Designing a minibinder for ribosomal protein bS20

The target was bS20, an RNA-binding protein of the bacterial small ribosomal subunit. The site was a largely helical surface rich in lysine and arginine, with a few nonpolar side chains and a short loop. All structures and binding effects below came from model predictions, and experiments might show something different.

Target sequence: MPQIKSAIKRVKTQNATNKRNASELSKLRTAIKKFKNAVETDSKEDVSKLHLEAVRALDKAASKGLIHKNKAARDKSRLTKLANK

Starting binder, 69 residues: PDEVLNEFVPAQKIIEDAMESIFDKLEEMAKGNSELKEIVEKILDKFDNIEDKLLDIQILIIKFVDALQ

Computed backbone of the complex, before any changes:
Amino acid sequence: MPQIKSAIKRVKTQNATNKRNASELSKLRTAIKKFKNAVETDSKEDVSKLHLEAVRALDKAASKGLIHKNKAARDKSRLTKLANK
Amino acid sequence: PDEVLNEFVPAQKIIEDAMESIFDKLEEMAKGNSELKEIVEKILDKFDNIEDKLLDIQILIIKFVDALQ
């Protein structure tokens, strides 16, 4: 199998995927930041909602292969500890 | 410009897969030994920090590419 054909196909597919992944990664970072800020400022009405949104963003990132499923599980555990502080 | 991202993302995935494979092996070897489990957890924290830095680098590369255009 020619290495050149594989590299060209990967570049075309990965370019479109990279742009979608960048958007999803930015959304994940924002969701986690909003949750952590709500915990730090004691905005209790927002903490439960933002916790769910961060968990959903982690699950979505894992399902798309942006982060490993095991890392997503560990990050969700860390967020739950913050929510219960 | 997109070529940098197209090389970075596959390399990142290879690194992440290797780290998870290493963790799976270490966790199995540490089964039933709380001292070894503690060491494995410290290694895992380091892996997760590396992965967070890789995600930050990816976002910076996107900013760099956007600035070129």

Each candidate was made from the best design so far, called the baseline, and compared with it.

The first candidate carried p.Glu51Thr in the binder's second helix, where the glutamate rested against target Lys71. Predicted affinity rose, and this became the baseline. Thr51 kept that contact, while binder Glu16 gained a hydrogen bond to the backbone of target His68 and binder Asp52 settled against target Arg29. Removing a charge from a crowded acidic stretch may have helped.

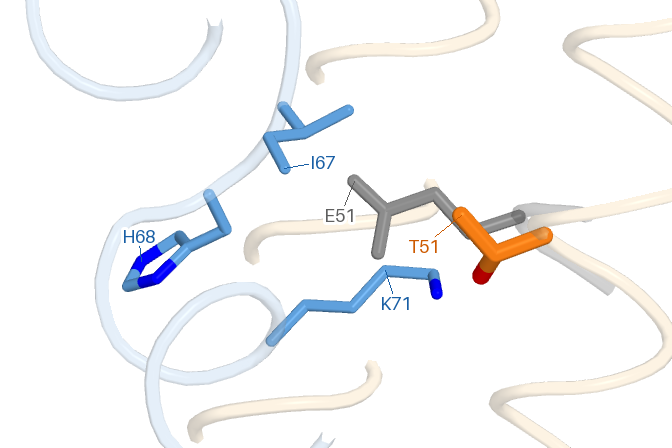
The p.Glu51Thr edit with target Ile67, His68 and Lys71, showing the old side chain in gray, the new one in orange and target residues in blue. The close-ups each come from a single predicted structure, whose polar contacts are dashed; the text goes by what most predictions agree on, which may be fewer bonds.

In the first helix, p.Glu20Asp shortened a side chain that lay against target His68 and Asn70, hydrogen-bonded to Asn70 and formed a salt bridge with target Arg74. The edit was predicted to impair binding and was dropped. Asp20 only grazed His68, and binder Glu16 lost its hydrogen bond. The charge apparently needed glutamate's reach.

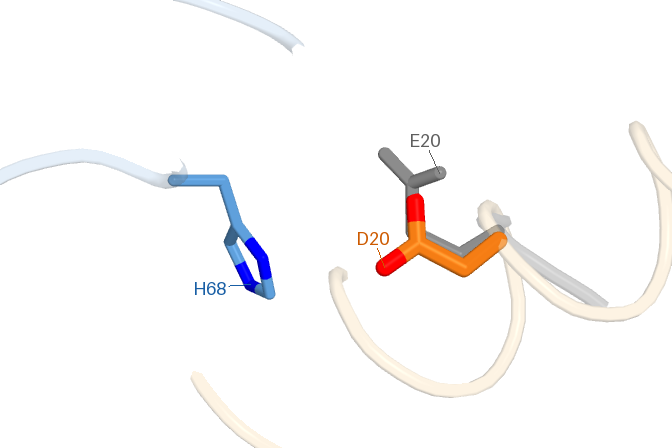
The p.Glu20Asp edit beside target His68, with the old binder overlaid on the new pose.

With p.Asp45Ser, a small hydroxyl group replaced an acid paired with target Arg78. Computed binding held steady, and the baseline stayed. The salt bridge disappeared and binder Asp48 no longer pressed against Arg78, suggesting that these contacts contributed little overall.

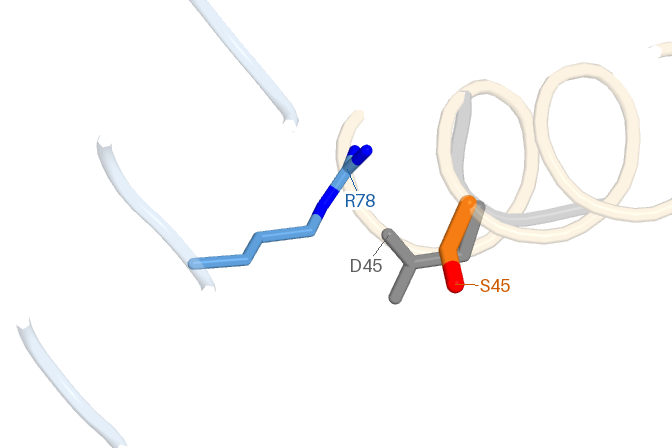
The p.Asp45Ser edit beside target Arg78.

The edit p.Glu20Asn put a neutral amide in place of the glutamate touching target His68, Asn70 and Arg74. Predicted affinity fell, so glutamate remained. Asn20 kept only the His68 contact, probably lacking the length and charge for the others. A salt bridge between binder Asp66 and target Lys19 also went.

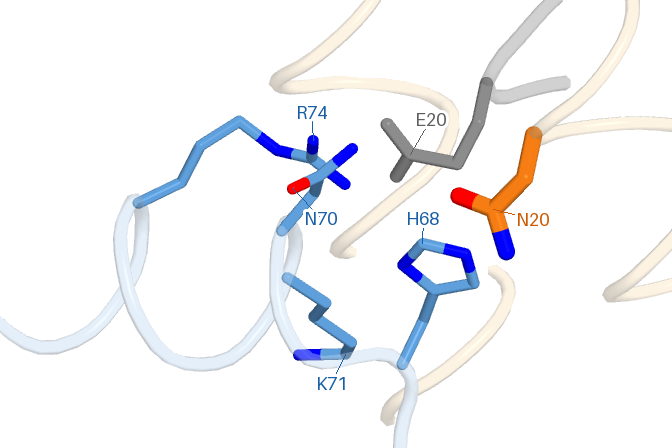
The p.Glu20Asn edit with target His68, Asn70, Lys71 and Arg74.

Next, p.Ile59Leu reshaped a second-helix side chain nestled against target Leu25 and Ser26. Predicted binding was essentially unchanged, and isoleucine stayed. Leucine additionally reached target Ala22 and Arg29, while binder Asp66 lost its salt bridge to target Lys19. Either nonpolar shape seemed to suit this patch.

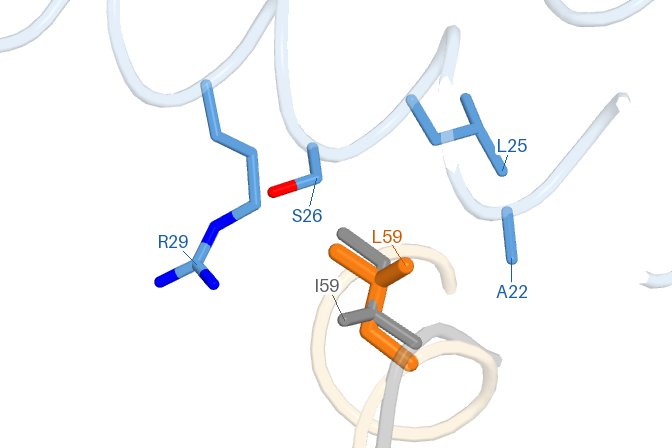
The p.Ile59Leu edit with target Ala22, Leu25, Ser26 and Arg29.

One candidate combined p.Ile14Ser, at a first-helix position without a lasting target contact, and p.Thr51Ile, against target Lys71. The pair was predicted to boost binding, and both were carried forward. Ser14 made no stable contact either, and Ile51 still touched Lys71. Isoleucine may fit lysine's hydrocarbon stem well, but neither edit was tested alone.

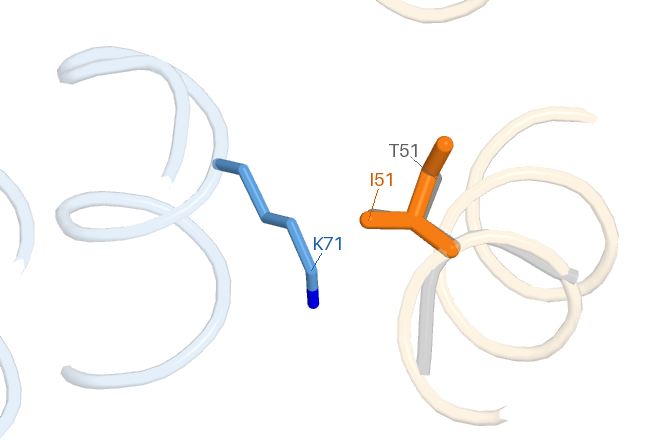
The p.Thr51Ile edit beside target Lys71.

The charge reversal p.Glu35Lys came early in the second helix, where the glutamate had no regular target partner. Computed binding hardly moved, and the edit was left out. Lysine found no partner either, probably being too distant to matter.

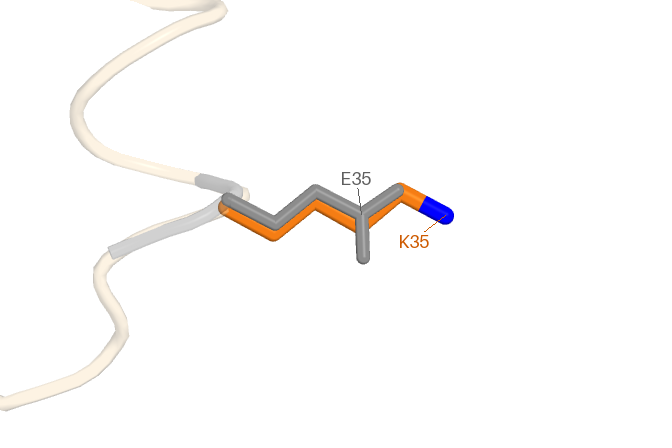
The p.Glu35Lys edit, with no target residue near enough to draw.

On the updated baseline, p.Glu20Asn again replaced the side chain engaging target His68, Asn70 and Arg74. Computed binding went down, and the candidate was set aside. Asparagine merely brushed His68 and Arg74, and binder Glu16 lost contact with target Ile67. The missing hydrogen bond and salt bridge were the likely cost.

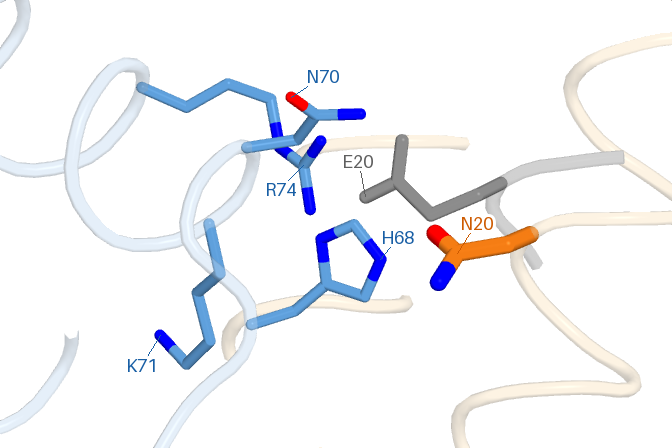
The p.Glu20Asn edit among target His68, Asn70, Lys71 and Arg74.

In the binder's N-terminal loop, p.Asp2Thr changed a residue that touched and hydrogen-bonded to target Asn15. Predicted affinity stayed level, and Asp2 was retained. Threonine made both interactions, so the negative charge appeared dispensable.

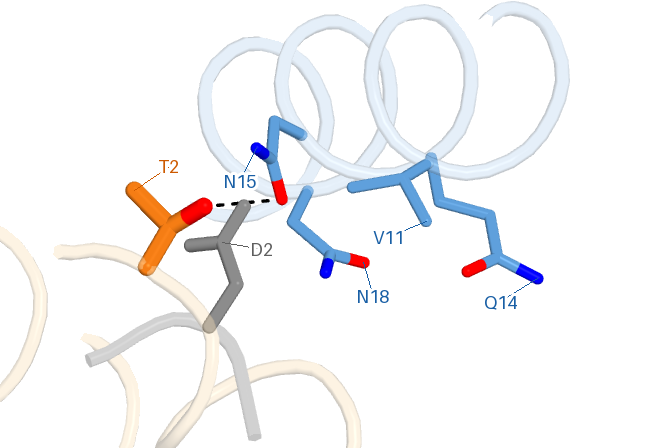
The p.Asp2Thr edit with target Val11, Gln14, Asn15 and Asn18.

The edit p.Phe23Ala removed a first-helix aromatic ring that had no persistent contact with the target. It was predicted to improve binding and joined the baseline. Ala23 had no such contact either, but binder Asp48 gained a backbone hydrogen bond with target Lys71, and binder Glu20 sat less snugly against target Asn70. The helices may have settled differently, though the contacts did not clearly explain the gain.

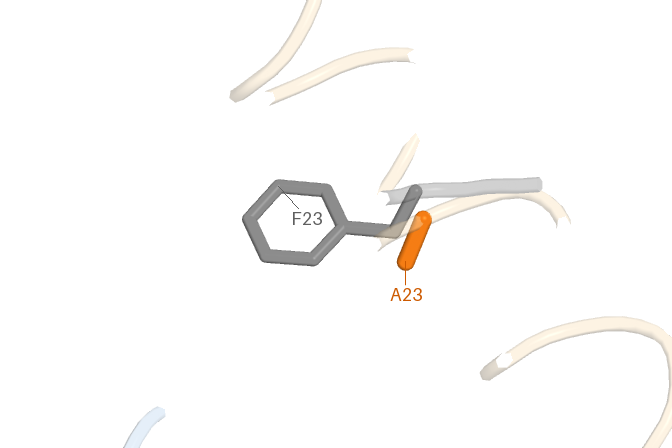
The p.Phe23Ala edit, with no target residue within drawing range.

Two second-helix edits came together, p.Glu41Gln and p.Asp52Glu. Binder Glu41 had skimmed target Arg78, while Asp52 formed salt bridges with target Arg29 and Lys71 near the like charge of target Asp75. Predicted affinity fell sharply, and neither was kept. Gln41 still skimmed Arg78 and Glu52 retained both bridges, but binder Asp48 lost its backbone hydrogen bond and binder Ile59 lost target Ser26. The longer acid may have shifted the helix, although the two edits' effects could not be separated.

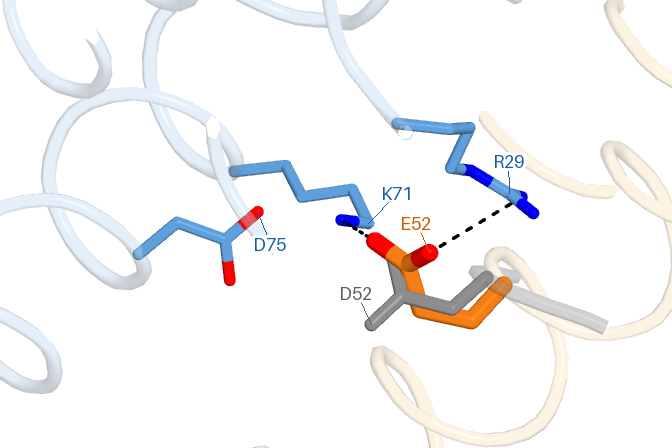
The p.Asp52Glu edit with target Arg29, Lys71 and Asp75.

In the first helix, p.Lys13His replaced a lysine hydrogen-bonded to the backbone of target Gly65. There was little change in computed binding, and the baseline stood. Histidine made only glancing contact with target Gly65 and Leu66, so that bond was probably worth little.

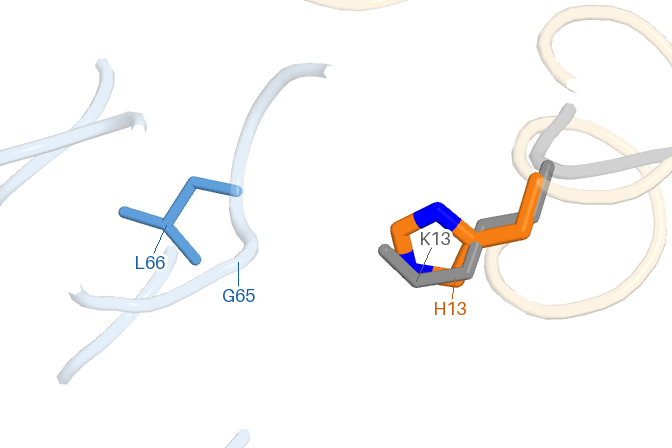
The p.Lys13His edit beside target Gly65 and Leu66.

With p.Leu44Tyr, an aromatic ring took the place of a second-helix leucine lying against target Arg74. This was predicted to diminish binding greatly and was discarded. Tyrosine still touched Arg74, but binder Asp48 lost its backbone hydrogen bond with target Lys71. The extra bulk may have disturbed the fit nearby.

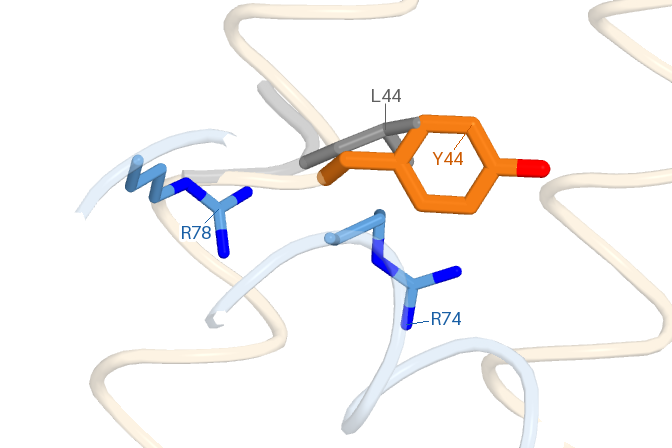
The p.Leu44Tyr edit with target Arg74 and Arg78.

The edit p.Ile59Ser placed a small polar residue where isoleucine met target Leu25 and Ser26. Computed binding went down steeply, so isoleucine remained. Serine held no lasting contact, binder Asp52 parted from target Arg29, and binder Asp48 lost its backbone hydrogen bond. Since leucine had been tolerated, this position likely needed nonpolar bulk.

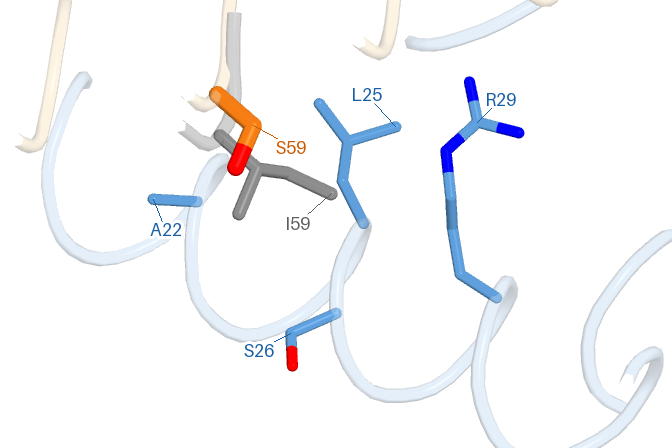
The p.Ile59Ser edit with target Ala22, Leu25, Ser26 and Arg29.

Another candidate, p.Glu20Leu, substituted a hydrocarbon for the acid that touched target His68 and bonded to target Asn70 and Arg74. Predicted affinity fell a long way, and the edit was rejected. Leucine kept only His68, binder Glu16 and Leu55 both lost target Ile67, and binder Asp48 lost its backbone hydrogen bond. Nonpolar contact apparently could not replace glutamate's polar interactions.

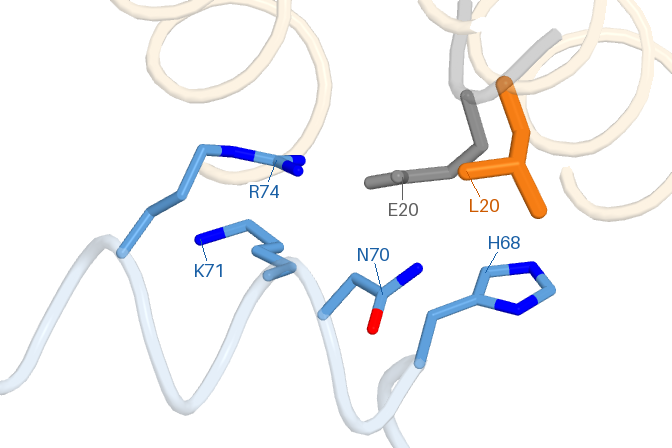
The p.Glu20Leu edit with target His68, Asn70, Lys71 and Arg74.

Near the binder's C terminus, p.Asp66Glu lengthened an acid that only just reached target Lys19. Binding was predicted to stay about the same, and Asp66 was kept. Glutamate's contact was similarly faint, so extra reach seemed to offer nothing here.

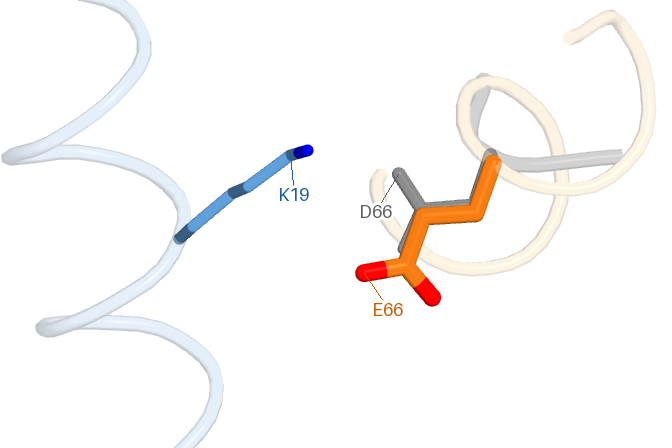
The p.Asp66Glu edit beside target Lys19.

The best design overall carried p.Ile14Ser, p.Phe23Ala and p.Glu51Ile. Its predicted binding was far better than the starting binder's, and its interface was modelled with confidence.

Final sequence: PDEVLNEFVPAQKSIEDAMESIADKLEEMAKGNSELKEIVEKILDKFDNIIDKLLDIQILIIKFVDALQ

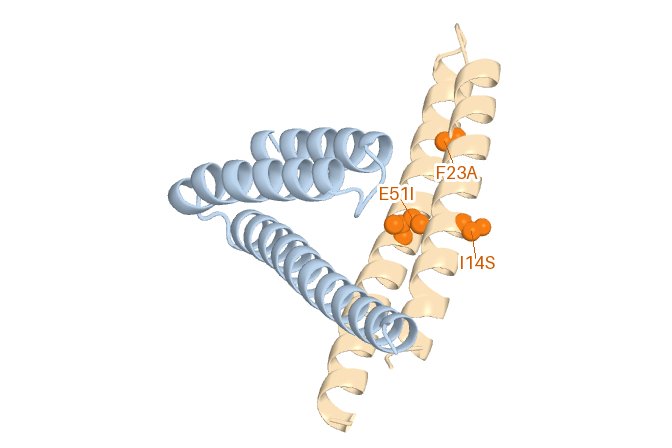
The final complex, with the target in pale blue, the binder in pale orange and side chains that differ from the start as orange spheres.

Against this target, the predictions favored acids facing the basic side chains, alongside well-sized nonpolar residues. Binder position 20 needed glutamate to reach target Asn70 and Arg74, since aspartate, asparagine and leucine all lowered predicted affinity. Position 59 called for isoleucine or leucine against target Leu25 and Ser26, and position 44 preferred leucine to tyrosine. An uncharged residue suited position 51 beside target Lys71, and alanine was favored over phenylalanine at position 23, outside the interface. Binder Asp48, Asp52 and Asp56 supplied salt bridges across target Arg29, Lys71, Arg74 and Arg78, though none was edited alone.

The predictions were indifferent to the edits tried at binder positions 2, 13, 35, 45 and 66. They argued against shortening or neutralizing Glu20, putting serine at 59 or tyrosine at 44, and combining glutamine at 41 with glutamate at 52.